# Reading a Two-Helix Binder, One Swap at a Time

The most distinctive residue of this site is a glutamate. It sits on a helix just past a run of histidines, with a second glutamate right beside it, so any binder lying across that helix has to deal with concentrated negative charge. The surfaces around it are largely greasy.

The target is a guanylate cyclase-related protein from Sphingomonadales, and the sequence shown may be one domain of it. Nobody has measured binding here: every structure and every effect described below is a prediction.

Target sequence: MKGIIYSELVGFLDEKGGPSFTEEVLAGADLPHGGAFSRVSRYPWEQAVQVVASASRISGADAGDLCEEFGRFLFDRFTVLYTDIVERYPTAEGMLAHVEDHIHEEVRVLYPDAEPPHVASRKEGDGFVVEYSSHRPFAHIAYGLVQGCMKHFDDPRSINWLDRDPSGQTAFFRIQ

Starting binder sequence: MSRRERLYEEAVEDSRARVALFPMFNGFDFDPPDDEDGRGEERFLERLFERLVERARREIDRQ

The two are predicted to dock like this:
Amino acid sequence: MKGIIYSELVGFLDEKGGPSFTEEVLAGADLPHGGAFSRVSRYPWEQAVQVVASASRISGADAGDLCEEFGRFLFDRFTVLYTDIVERYPTAEGMLAHVEDHIHEEVRVLYPDAEPPHVASRKEGDGFVVEYSSHRPFAHIAYGLVQGCMKHFDDPRSINWLDRDPSGQTAFFRIQ
Amino acid sequence: MSRRERLYEEAVEDSRARVALFPMFNGFDFDPPDDEDGRGEERFLERLFERLVERARREIDRQ
Repeated sequence: MKGIIYSELVGFLDEKGGPSFTEEVLAGADLPHGGAFSRVSRYPWEQAVQVVASASRISGADAGDLCEEFGRFLFDRFTVLYTDIVERYPTAEGMLAHVEDHIHEEVRVLYPDAEPPHVASRKEGDGFVVEYSSHRPFAHIAYGLVQGCMKHFDDPRSINWLDRDPSGQTAFFRIQ
Repeated sequence: MSRRERLYEEAVEDSRARVALFPMFNGFDFDPPDDEDGRGEERFLERLFERLVERARREIDRQ
């Protein structure tokens, strides 16, 4: 997982509970580097699970809820990091229509051993269905990203879980 | 410009937009191959873009 995602996770903890909370969370996460994430490095995805588990234990908040909050925070950060891309879209519907499953298929052709997350959006009735499928347990982060997208574009439609695996590896969300 | 040429140009721009979104929705937890020089993601997205354009052009050619 990219070091910049871990830098954003640390920033999320700072915003949520302040620097003392963040220090306690990182100290409790059993990290080999103590939470010194570099933006230009990569780290095992399991370290994100360790940080969230520590934050859940210290705050008493549900780990899934923390992941959804982080996903919303992360989308807001993406509007700053990818401003030129986000500004091309007048609506959440237009943006989500460009999140599709052909990418996963083409990645598997180029890199047969790669394990990218499968994230796809498809129109269904007056709304959408979003699929998350990965070997990583981040369905709640993906849910939060979609919530952040809808909020950014002032789209009032609700987002609901259609189906989900307890592991967080697979899920379907309906926007309607 | 011809109808086919317009469809190809639209397919290129559509593919560019989809690749640009990859780091946000698809790639937030993806590690690109061969990233020792820090340019692995750039090369990956470039190859992905080429694949999406070719896929879209083949679909146009079947119509």

The glutamate is target Glu106, and its neighbor is Glu105. The binder is a 63-residue minibinder with two helices joined by a loop. In the starting model, binder Arg51 and Arg55 on helix 2 pair with those glutamates. Helix 1 lays Leu21, Phe22, Met24, Phe25 and Phe28 along the greasy surfaces, and the loop runs past target Arg42. Each trial below changes the parent sequence, meaning the best design so far.

## Trial 1: Asp34Asn

Does Asp34Asn enhance predicted binding to the target? Asp34 sits in the binder's loop and has no steady contact with the target.

Result: No, predicted binding is essentially unaltered, and the parent sequence stays. Asn34 finds no steady partner either. A side chain that touches nothing probably has little to lose or gain.

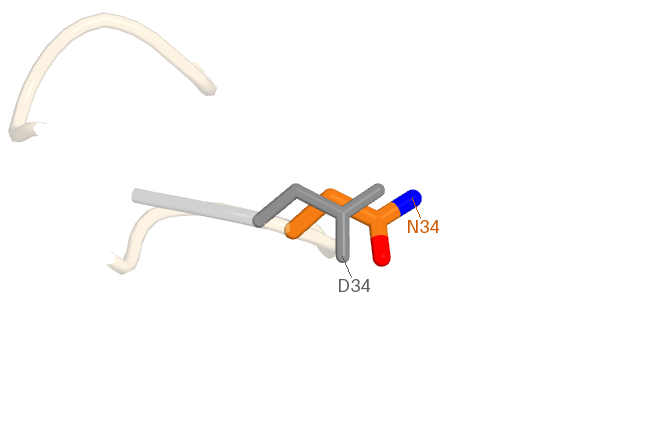
Asp34Asn, with the old side chain in gray and the new one in orange; no target residue (blue) is close enough to be drawn. Each close-up shows one of several predicted models, with close polar atoms joined by dashes; the text follows the consensus of the predictions, so the two can differ.

## Trial 2: Asn26Asp

In which direction is Asn26Asp predicted to shift affinity? Asn26, on helix 1, uses its side chain to hydrogen-bond the backbone of target Val119.

Result: Neither direction; predicted affinity is about the same, and the parent sequence stays. Asp26 loses that hydrogen bond but still rests against Val119. Small gains elsewhere, such as Met24 reaching target Phe75, may offset the loss.

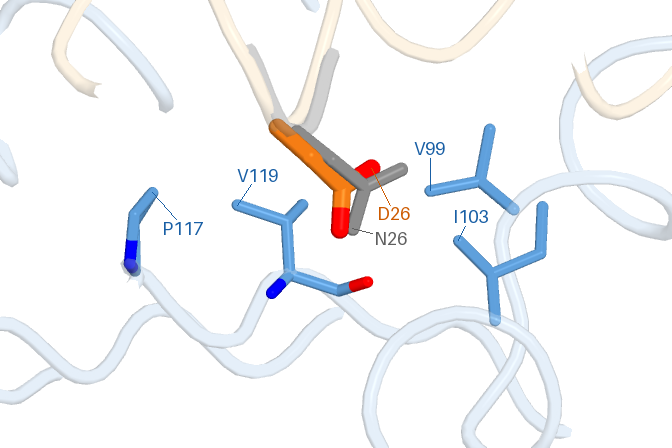
Asn26Asp, shown with target residues Val99, Ile103, Pro117 and Val119.

## Trial 3: Leu52Ala

Does Leu52Ala give the binder better predicted affinity than the parent sequence has? Leu52, on helix 2, presses against target Ile103.

Result: No, predicted affinity is about equal, and the swap is not carried forward. Ala52 only grazes Ile103. Binder Phe22 and Leu48 also cover that isoleucine, which may cushion the loss of bulk.

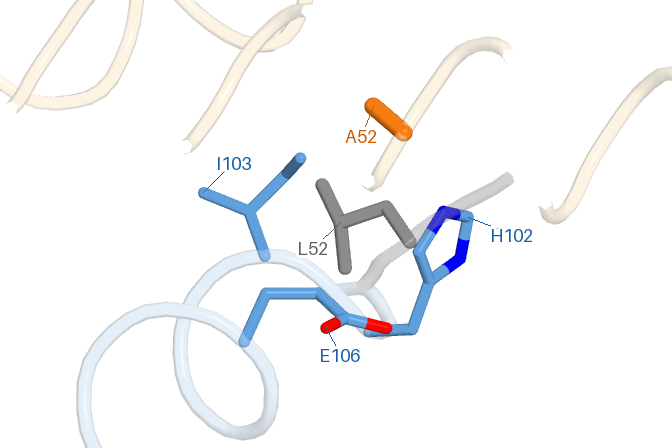
Leu52Ala, shown with target residues His102, Ile103 and Glu106.

## Trial 4: Met24Phe, Phe28Tyr, Pro33Tyr and Arg51Glu

Compare this four-swap variant with the parent sequence: which is predicted to bind more tightly? Met24 touches target Phe78 and Tyr82, Phe28 lies against Phe138, Ile141 and Leu145, and Pro33 meets Tyr111. Arg51 pairs with Glu106 and also covers Val109 and Leu110.

Result: The parent sequence, by a large predicted margin, so it stays. The model cannot settle on a placement for the variant, so there are no new contacts to read. Reversing the charge opposite Glu106 is a plausible contributor, but four swaps together cannot be separated.

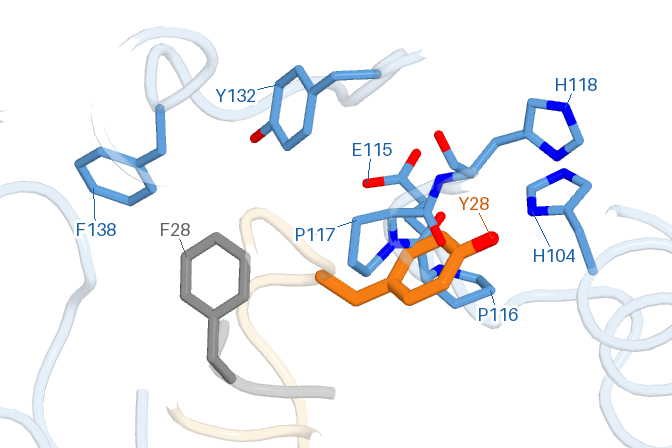
Phe28Tyr, with the variant laid onto the earlier design's pose, near target residues His104, Glu115, Pro116, Pro117, His118, Tyr132 and Phe138.

## Trial 5: Asp29Gln

Is the Asp29Gln variant predicted to be better, worse or the same as the parent sequence? Asp29, at the end of helix 1, touches target Pro117, Arg136 and Phe138. It hydrogen-bonds Tyr132, and its backbone hydrogen-bonds Arg136.

Result: The same, as far as the prediction can tell, and the parent sequence stays. Gln29 keeps both hydrogen bonds and still touches Pro117. Holding on to those polar contacts probably makes up for the lost charge.

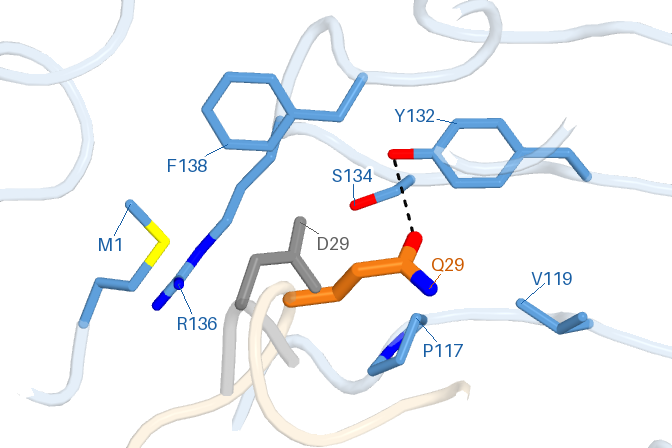
Asp29Gln, shown with target residues Met1, Pro117, Val119, Tyr132, Ser134, Arg136 and Phe138.

## Trial 6: Phe28Asn

If Phe28Asn were made, would predicted binding suffer? Phe28, on helix 1, fills a greasy patch formed by target Phe138, Ile141 and Leu145.

Result: Yes, binding is predicted to suffer, and the parent sequence stays. Asn28 drops all three contacts and touches only target Ile5. A small polar side chain is likely a poor filler for a nonpolar patch.

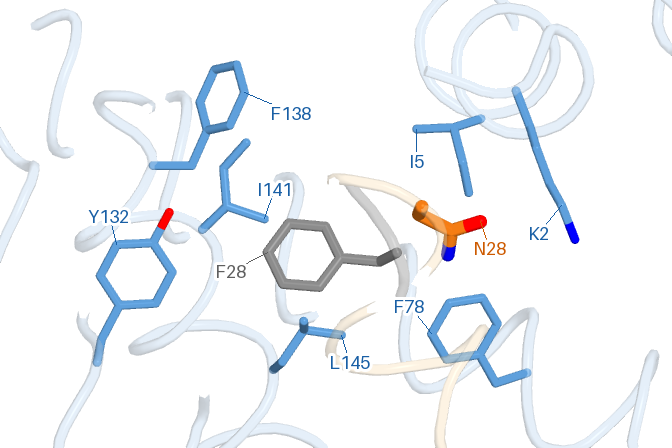
Phe28Asn, shown with target residues Lys2, Ile5, Phe78, Tyr132, Phe138, Ile141 and Leu145.

## Trial 7: Pro23Val, Asn26Asp, Pro32Leu and Glu41Gln

Does this four-swap variant enhance predicted binding? Pro23 makes only faint contact with target Lys2, Phe78 and Tyr82. Asn26 hydrogen-bonds the backbone of Val119, Pro32 lies on Arg42, and Glu41 forms a salt bridge with Lys2.

Result: Yes, predicted binding improves, and all four swaps go into the new parent sequence. Val23 still grazes Tyr82. Asp26 now hydrogen-bonds target His104 and touches Pro117, the backbone of Leu32 hydrogen-bonds Arg42, and Gln41 rests on Lys2 without the salt bridge. The new polar contacts may help, but the gain cannot be assigned to any one swap.

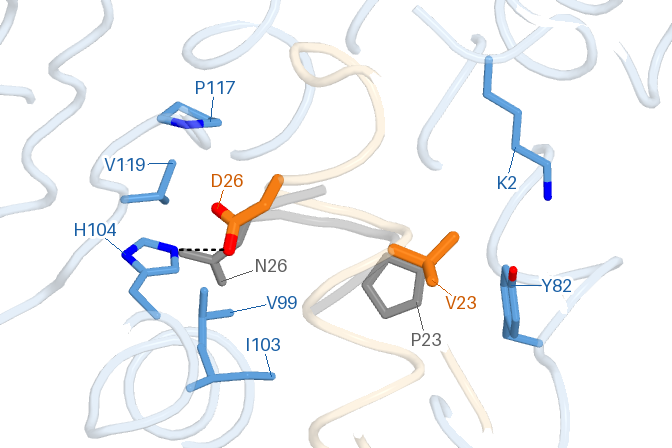
Asn26Asp and Pro23Val, shown with target residues Lys2, Tyr82, Val99, Ile103, His104, Pro117 and Val119.

## Trial 8: Met24Ile, Asp26Ile, Asp29Leu and Leu32Asp

In which direction is this four-swap variant predicted to shift affinity? Met24 touches target Phe78 and Tyr82, and Asp26 hydrogen-bonds His104. Asp29 now pairs with Arg136 and hydrogen-bonds Tyr132 and Ser134, while the backbone of Leu32 hydrogen-bonds Arg42.

Result: Sharply downward, by prediction, so the parent sequence stays. Ile24 adds Phe75 to its contacts, Ile26 lies against Val99, Pro117 and Val119, and Asp32 keeps the backbone bond. Leu29 retains only a backbone hydrogen bond to Arg136. Losing Asp29's charge and polar contacts may be part of the cost, though the swaps came together.

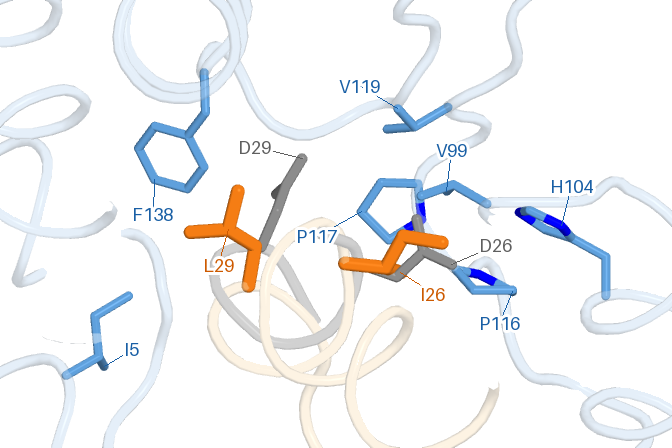
Asp29Leu and Asp26Ile, shown with target residues Ile5, Val99, His104, Pro116, Pro117, Val119 and Phe138.

## Trial 9: Phe22Leu, Pro33Gly, Phe44Glu and Leu48Ala

Does this four-swap variant have better predicted affinity than the parent sequence? Phe22 covers target Ile103 and Val107, and Pro33 touches Tyr111. On helix 2, Phe44 covers Val107 and Leu110, while Leu48 reaches Ile103, Glu106, Val107 and Leu110.

Result: No, predicted affinity is far poorer, and the parent sequence stays. The model finds no dependable placement, so new contacts cannot be described. Stripping so much greasy bulk from one area is a likely factor, but no single swap can be blamed.

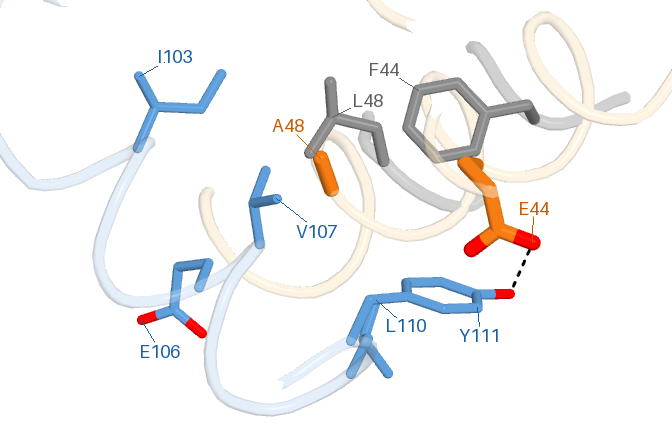
Leu48Ala and Phe44Glu, shown with target residues Ile103, Glu106, Val107, Leu110 and Tyr111.

## Trial 10: Asp34Asn

Compare the Asp34Asn variant with the parent sequence: which is predicted to bind more tightly? This is the swap from Trial 1, now made in a different parent, where Asp34 lightly brushes target Arg42.

Result: The Asp34Asn variant, by prediction, and it becomes the new parent sequence. The side chain of Asn34 now hydrogen-bonds the backbone of target Met1, a bond that binder Asp31 gives up. The new hydrogen bond may explain why the swap helps here and made no clear difference before.

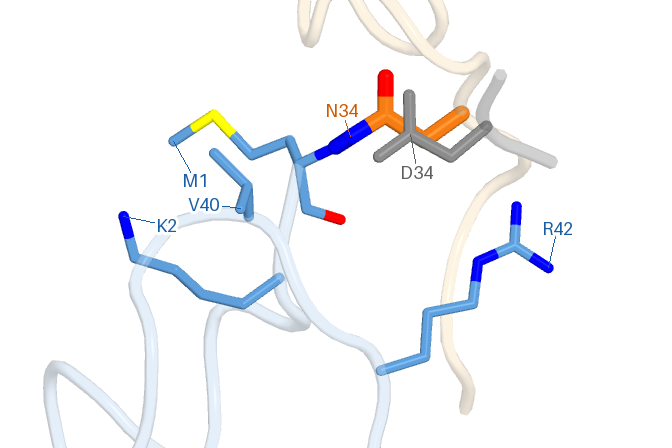
Asp34Asn, shown with target residues Met1, Lys2, Val40 and Arg42.

## Trial 11: Arg55Glu

Is the Arg55Glu variant predicted to be better, worse or the same? Arg55, on helix 2, forms salt bridges with both target Glu105 and Glu106.

Result: Worse, by prediction, and the parent sequence stays. Glu55 brings a negative charge close to Glu106. Attraction has likely given way to repulsion.

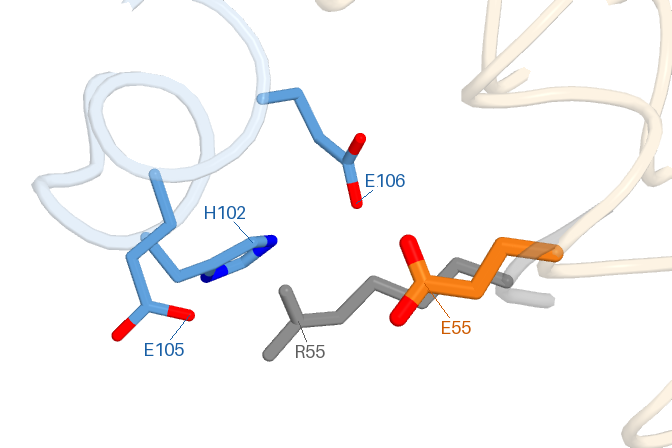
Arg55Glu, shown with target residues His102, Glu105 and Glu106.

## Trial 12: Asn34Ile

If Asn34Ile were made, would predicted binding suffer? Asn34 holds the backbone of target Met1 through a side-chain hydrogen bond.

Result: Yes, predicted binding suffers, and the parent sequence stays. Ile34 rests on target Ser41 and Arg42 instead, while Asp31 picks up the bond to Met1. Isoleucine's side chain cannot hydrogen-bond, which probably matters beside such polar neighbors.

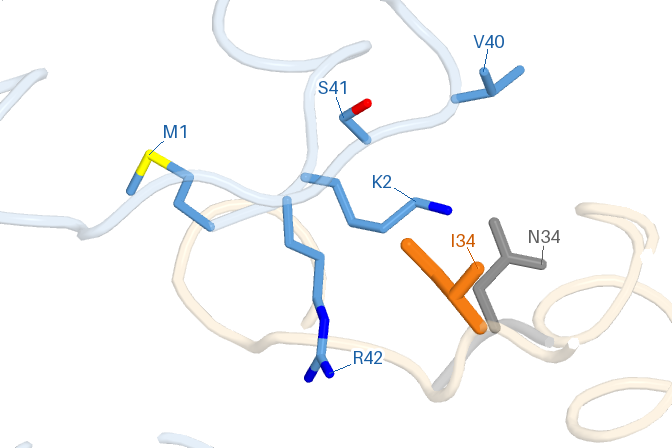
Asn34Ile, shown with target residues Met1, Lys2, Val40, Ser41 and Arg42.

## Trial 13: Arg51Glu

Does Arg51Glu, made alone, enhance predicted binding? Arg51 pairs with target Glu106 and lies along Val109 and Leu110.

Result: No, it greatly reduces predicted binding, and the parent sequence stays. Glu51 still touches Glu106 and Leu110 but loses Val109. Two negative charges now face each other, which likely costs more than the remaining contacts return.

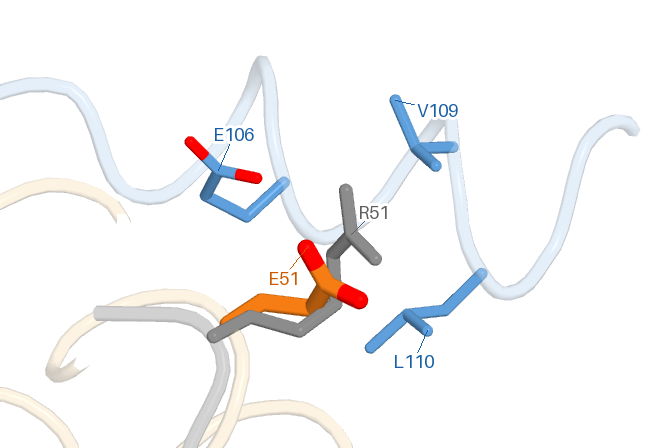
Arg51Glu, shown with target residues Glu106, Val109 and Leu110.

## Trial 14: Phe28Met

In which direction is Phe28Met predicted to shift affinity? In this parent, Phe28 touches target Tyr132, Ile141, Ala142 and Leu145.

Result: Downward, by prediction, and the parent sequence stays. Met28 keeps only Ile141. Methionine is greasy too, so the loss probably reflects the missing aromatic ring and its broad contact.

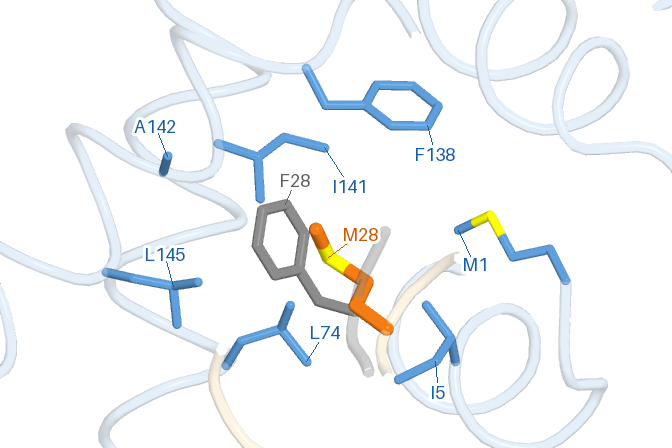
Phe28Met, shown with target residues Met1, Ile5, Leu74, Phe138, Ile141, Ala142 and Leu145.

## Trial 15: Arg16Tyr

Does Arg16Tyr give better predicted affinity than the parent sequence has? Arg16, on helix 1, lies against target Ile85.

Result: No, predicted affinity is poorer, and the parent sequence stays. Tyr16 still covers Ile85, but binder Ala17 loses its contact there, and Ala20 and Val23 lose Tyr82. The bulky ring may be crowding its neighbors, though the contacts don't settle the matter.

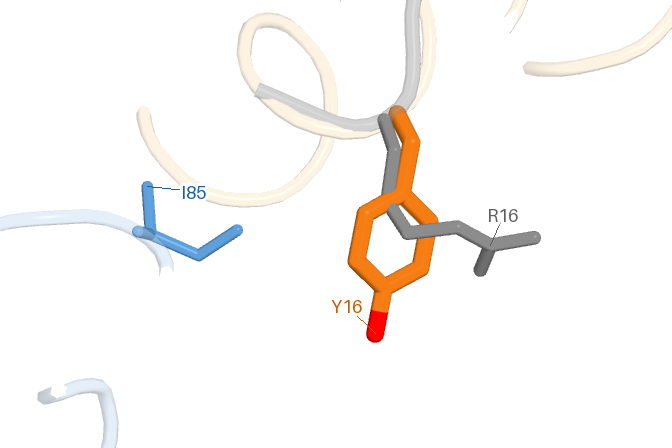
Arg16Tyr, shown with target residue Ile85.

## Trial 16: Phe22Val, Phe25Leu, Pro33Asp and Arg51Tyr

Compare this four-swap variant with the parent sequence: which is predicted to bind more tightly? Phe22 covers target Ile103, His104 and Val107, and Phe25 covers Phe75, Met95, Leu96 and Val99. Pro33 touches Tyr111, and Arg51 pairs with Glu106.

Result: The parent sequence, by a large predicted margin, so it stays. Again the variant has no trustworthy modelled position. Losing two aromatic rings and a salt bridge could all contribute, in unknown shares.

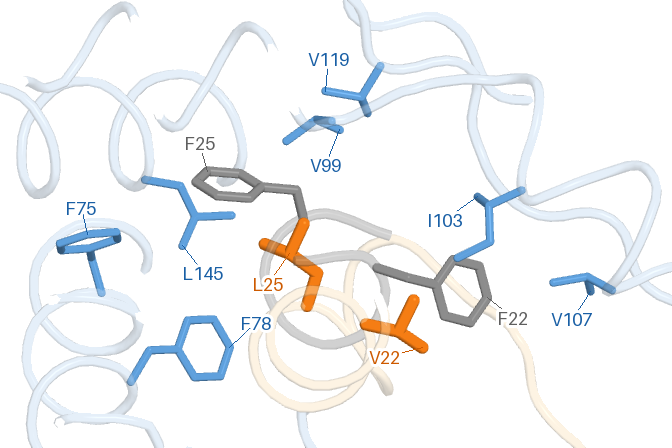
Phe25Leu and Phe22Val, with the variant laid onto the earlier design's pose, near target residues Phe75, Phe78, Val99, Ile103, Val107, Val119 and Leu145.

## Trial 17: Leu52Phe

Is the Leu52Phe variant predicted to be better, worse or the same? Leu52 touches target Ile103 and Glu106.

Result: Much worse, by prediction, and the parent sequence stays. Phe52 touches the same two residues, yet binder Glu13 loses its salt bridge with target Arg88 and Phe22 loses His104. The larger ring may not fit without disturbing the rest of the interface.

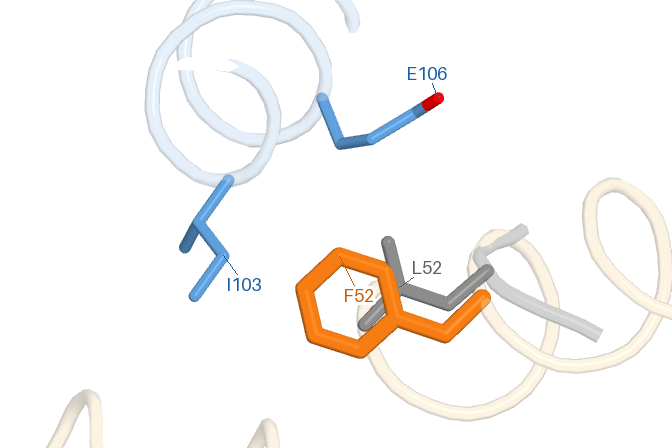
Leu52Phe, shown with target residues Ile103 and Glu106.

## Trial 18: Phe28Tyr

If Phe28Tyr were made alone, would predicted binding suffer? Phe28 still touches target Tyr132, Ile141, Ala142 and Leu145.

Result: Yes, predicted binding suffers, and the parent sequence stays. Tyr28 keeps Ile141 and Leu145 and gains Ile5, but loses Tyr132 and Ala142. Its added hydroxyl shows no hydrogen bond to the target, a likely drawback in greasy surroundings.

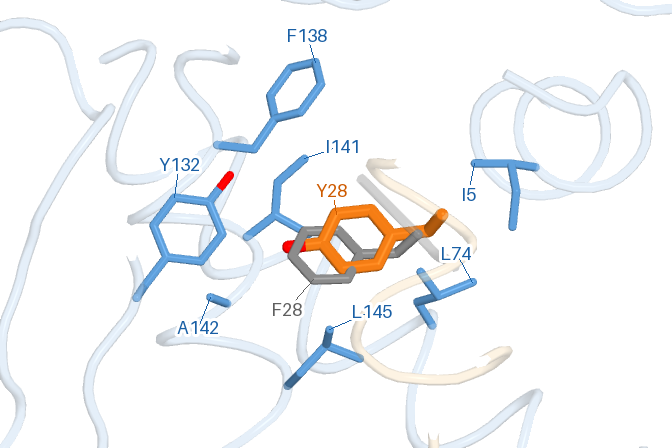
Phe28Tyr, shown with target residues Ile5, Leu74, Tyr132, Phe138, Ile141, Ala142 and Leu145.

## Trial 19: Glu13Phe, Asp14Ala, Phe28Tyr and Leu48Lys

Does this four-swap variant enhance predicted binding? Glu13 pairs with target Arg88, and Asp14 makes slight contact with Arg88 and His98. Phe28 sits in its greasy patch, and Leu48 covers Ile103, Glu106 and Val107.

Result: No, it greatly reduces predicted binding, and the parent sequence stays. Phe13 lies on Ile85 and Arg88, Ala14 touches nothing steadily, and Tyr28 meets Leu74, Phe138, Ile141 and Leu145. Lys48 gains a salt bridge with Glu106 but loses Val107. Phe28Tyr was already unfavorable alone, so it may account for part of the drop; the rest cannot be divided.

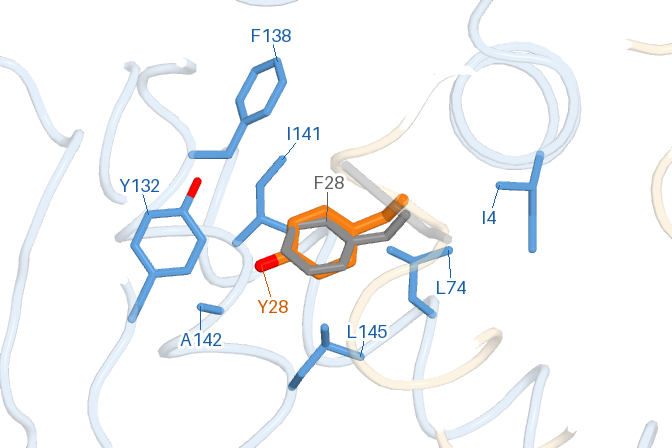
Phe28Tyr, shown with target residues Ile4, Leu74, Tyr132, Phe138, Ile141, Ala142 and Leu145.

## The best design

The overall best is the parent sequence set in Trial 10. It carries Pro23Val, Asn26Asp, Pro32Leu, Asp34Asn and Glu41Gln, and is predicted to bind far better than the starting design.

Final binder sequence: MSRRERLYEEAVEDSRARVALFVMFDGFDFDLPNDEDGRGQERFLERLFERLVERARREIDRQ

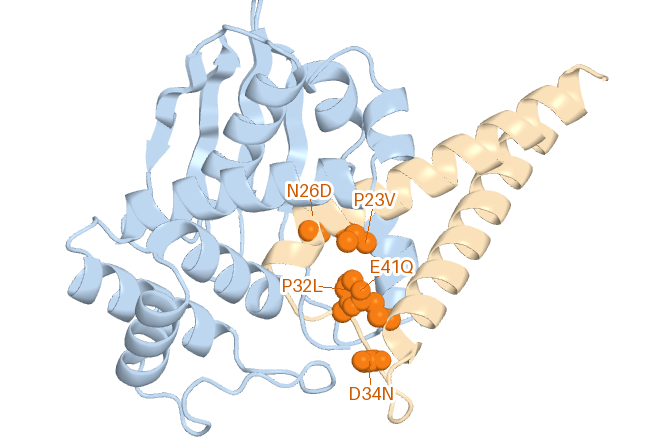
The whole final complex, with the target in pale blue, the binder in pale orange, and the side chains that differ from the start as orange spheres.

## What this target wants from a binder

The predictions favor positive charge opposite target Glu105 and Glu106. Binder positions 51 and 55 both do best as arginine, and glutamate at either one is predicted to hurt, more severely at 51.

They also favor a phenylalanine at position 28, against target Tyr132, Ile141, Ala142 and Leu145. Asparagine, methionine and tyrosine each fall short there on their own, so the position seems to want a side chain that is both greasy and aromatic, without an added hydroxyl.

Position 52 appears to be limited by size. Alanine was tolerated in the starting design, while phenylalanine was strongly unfavorable later, so leucine is a sensible upper limit. At position 16, arginine is preferred to tyrosine, for reasons the contacts leave open.

In the loop, asparagine at position 34 suits the target's Met1 backbone, and isoleucine does not. Its benefit depended on the surrounding sequence, so a neutral swap may deserve a second look after the parent changes.

Other lessons are softer. At position 29, glutamine held steady, which suggests that polar contacts near target Tyr132 and Arg136 matter more than charge; leucine was tried only alongside other swaps. Phe22, Phe25, Phe44 and Leu48 cover much of the greasy surface, and every group of swaps that altered them was predicted to do far worse, but none was tested alone. The swaps at 23, 26, 32 and 41 helped as a set, with only Asn26Asp tried separately, to no clear effect.

What to avoid, then, is negative charge facing the glutamate pair, small or polar side chains in the pocket around Phe28, and extra bulk at position 52.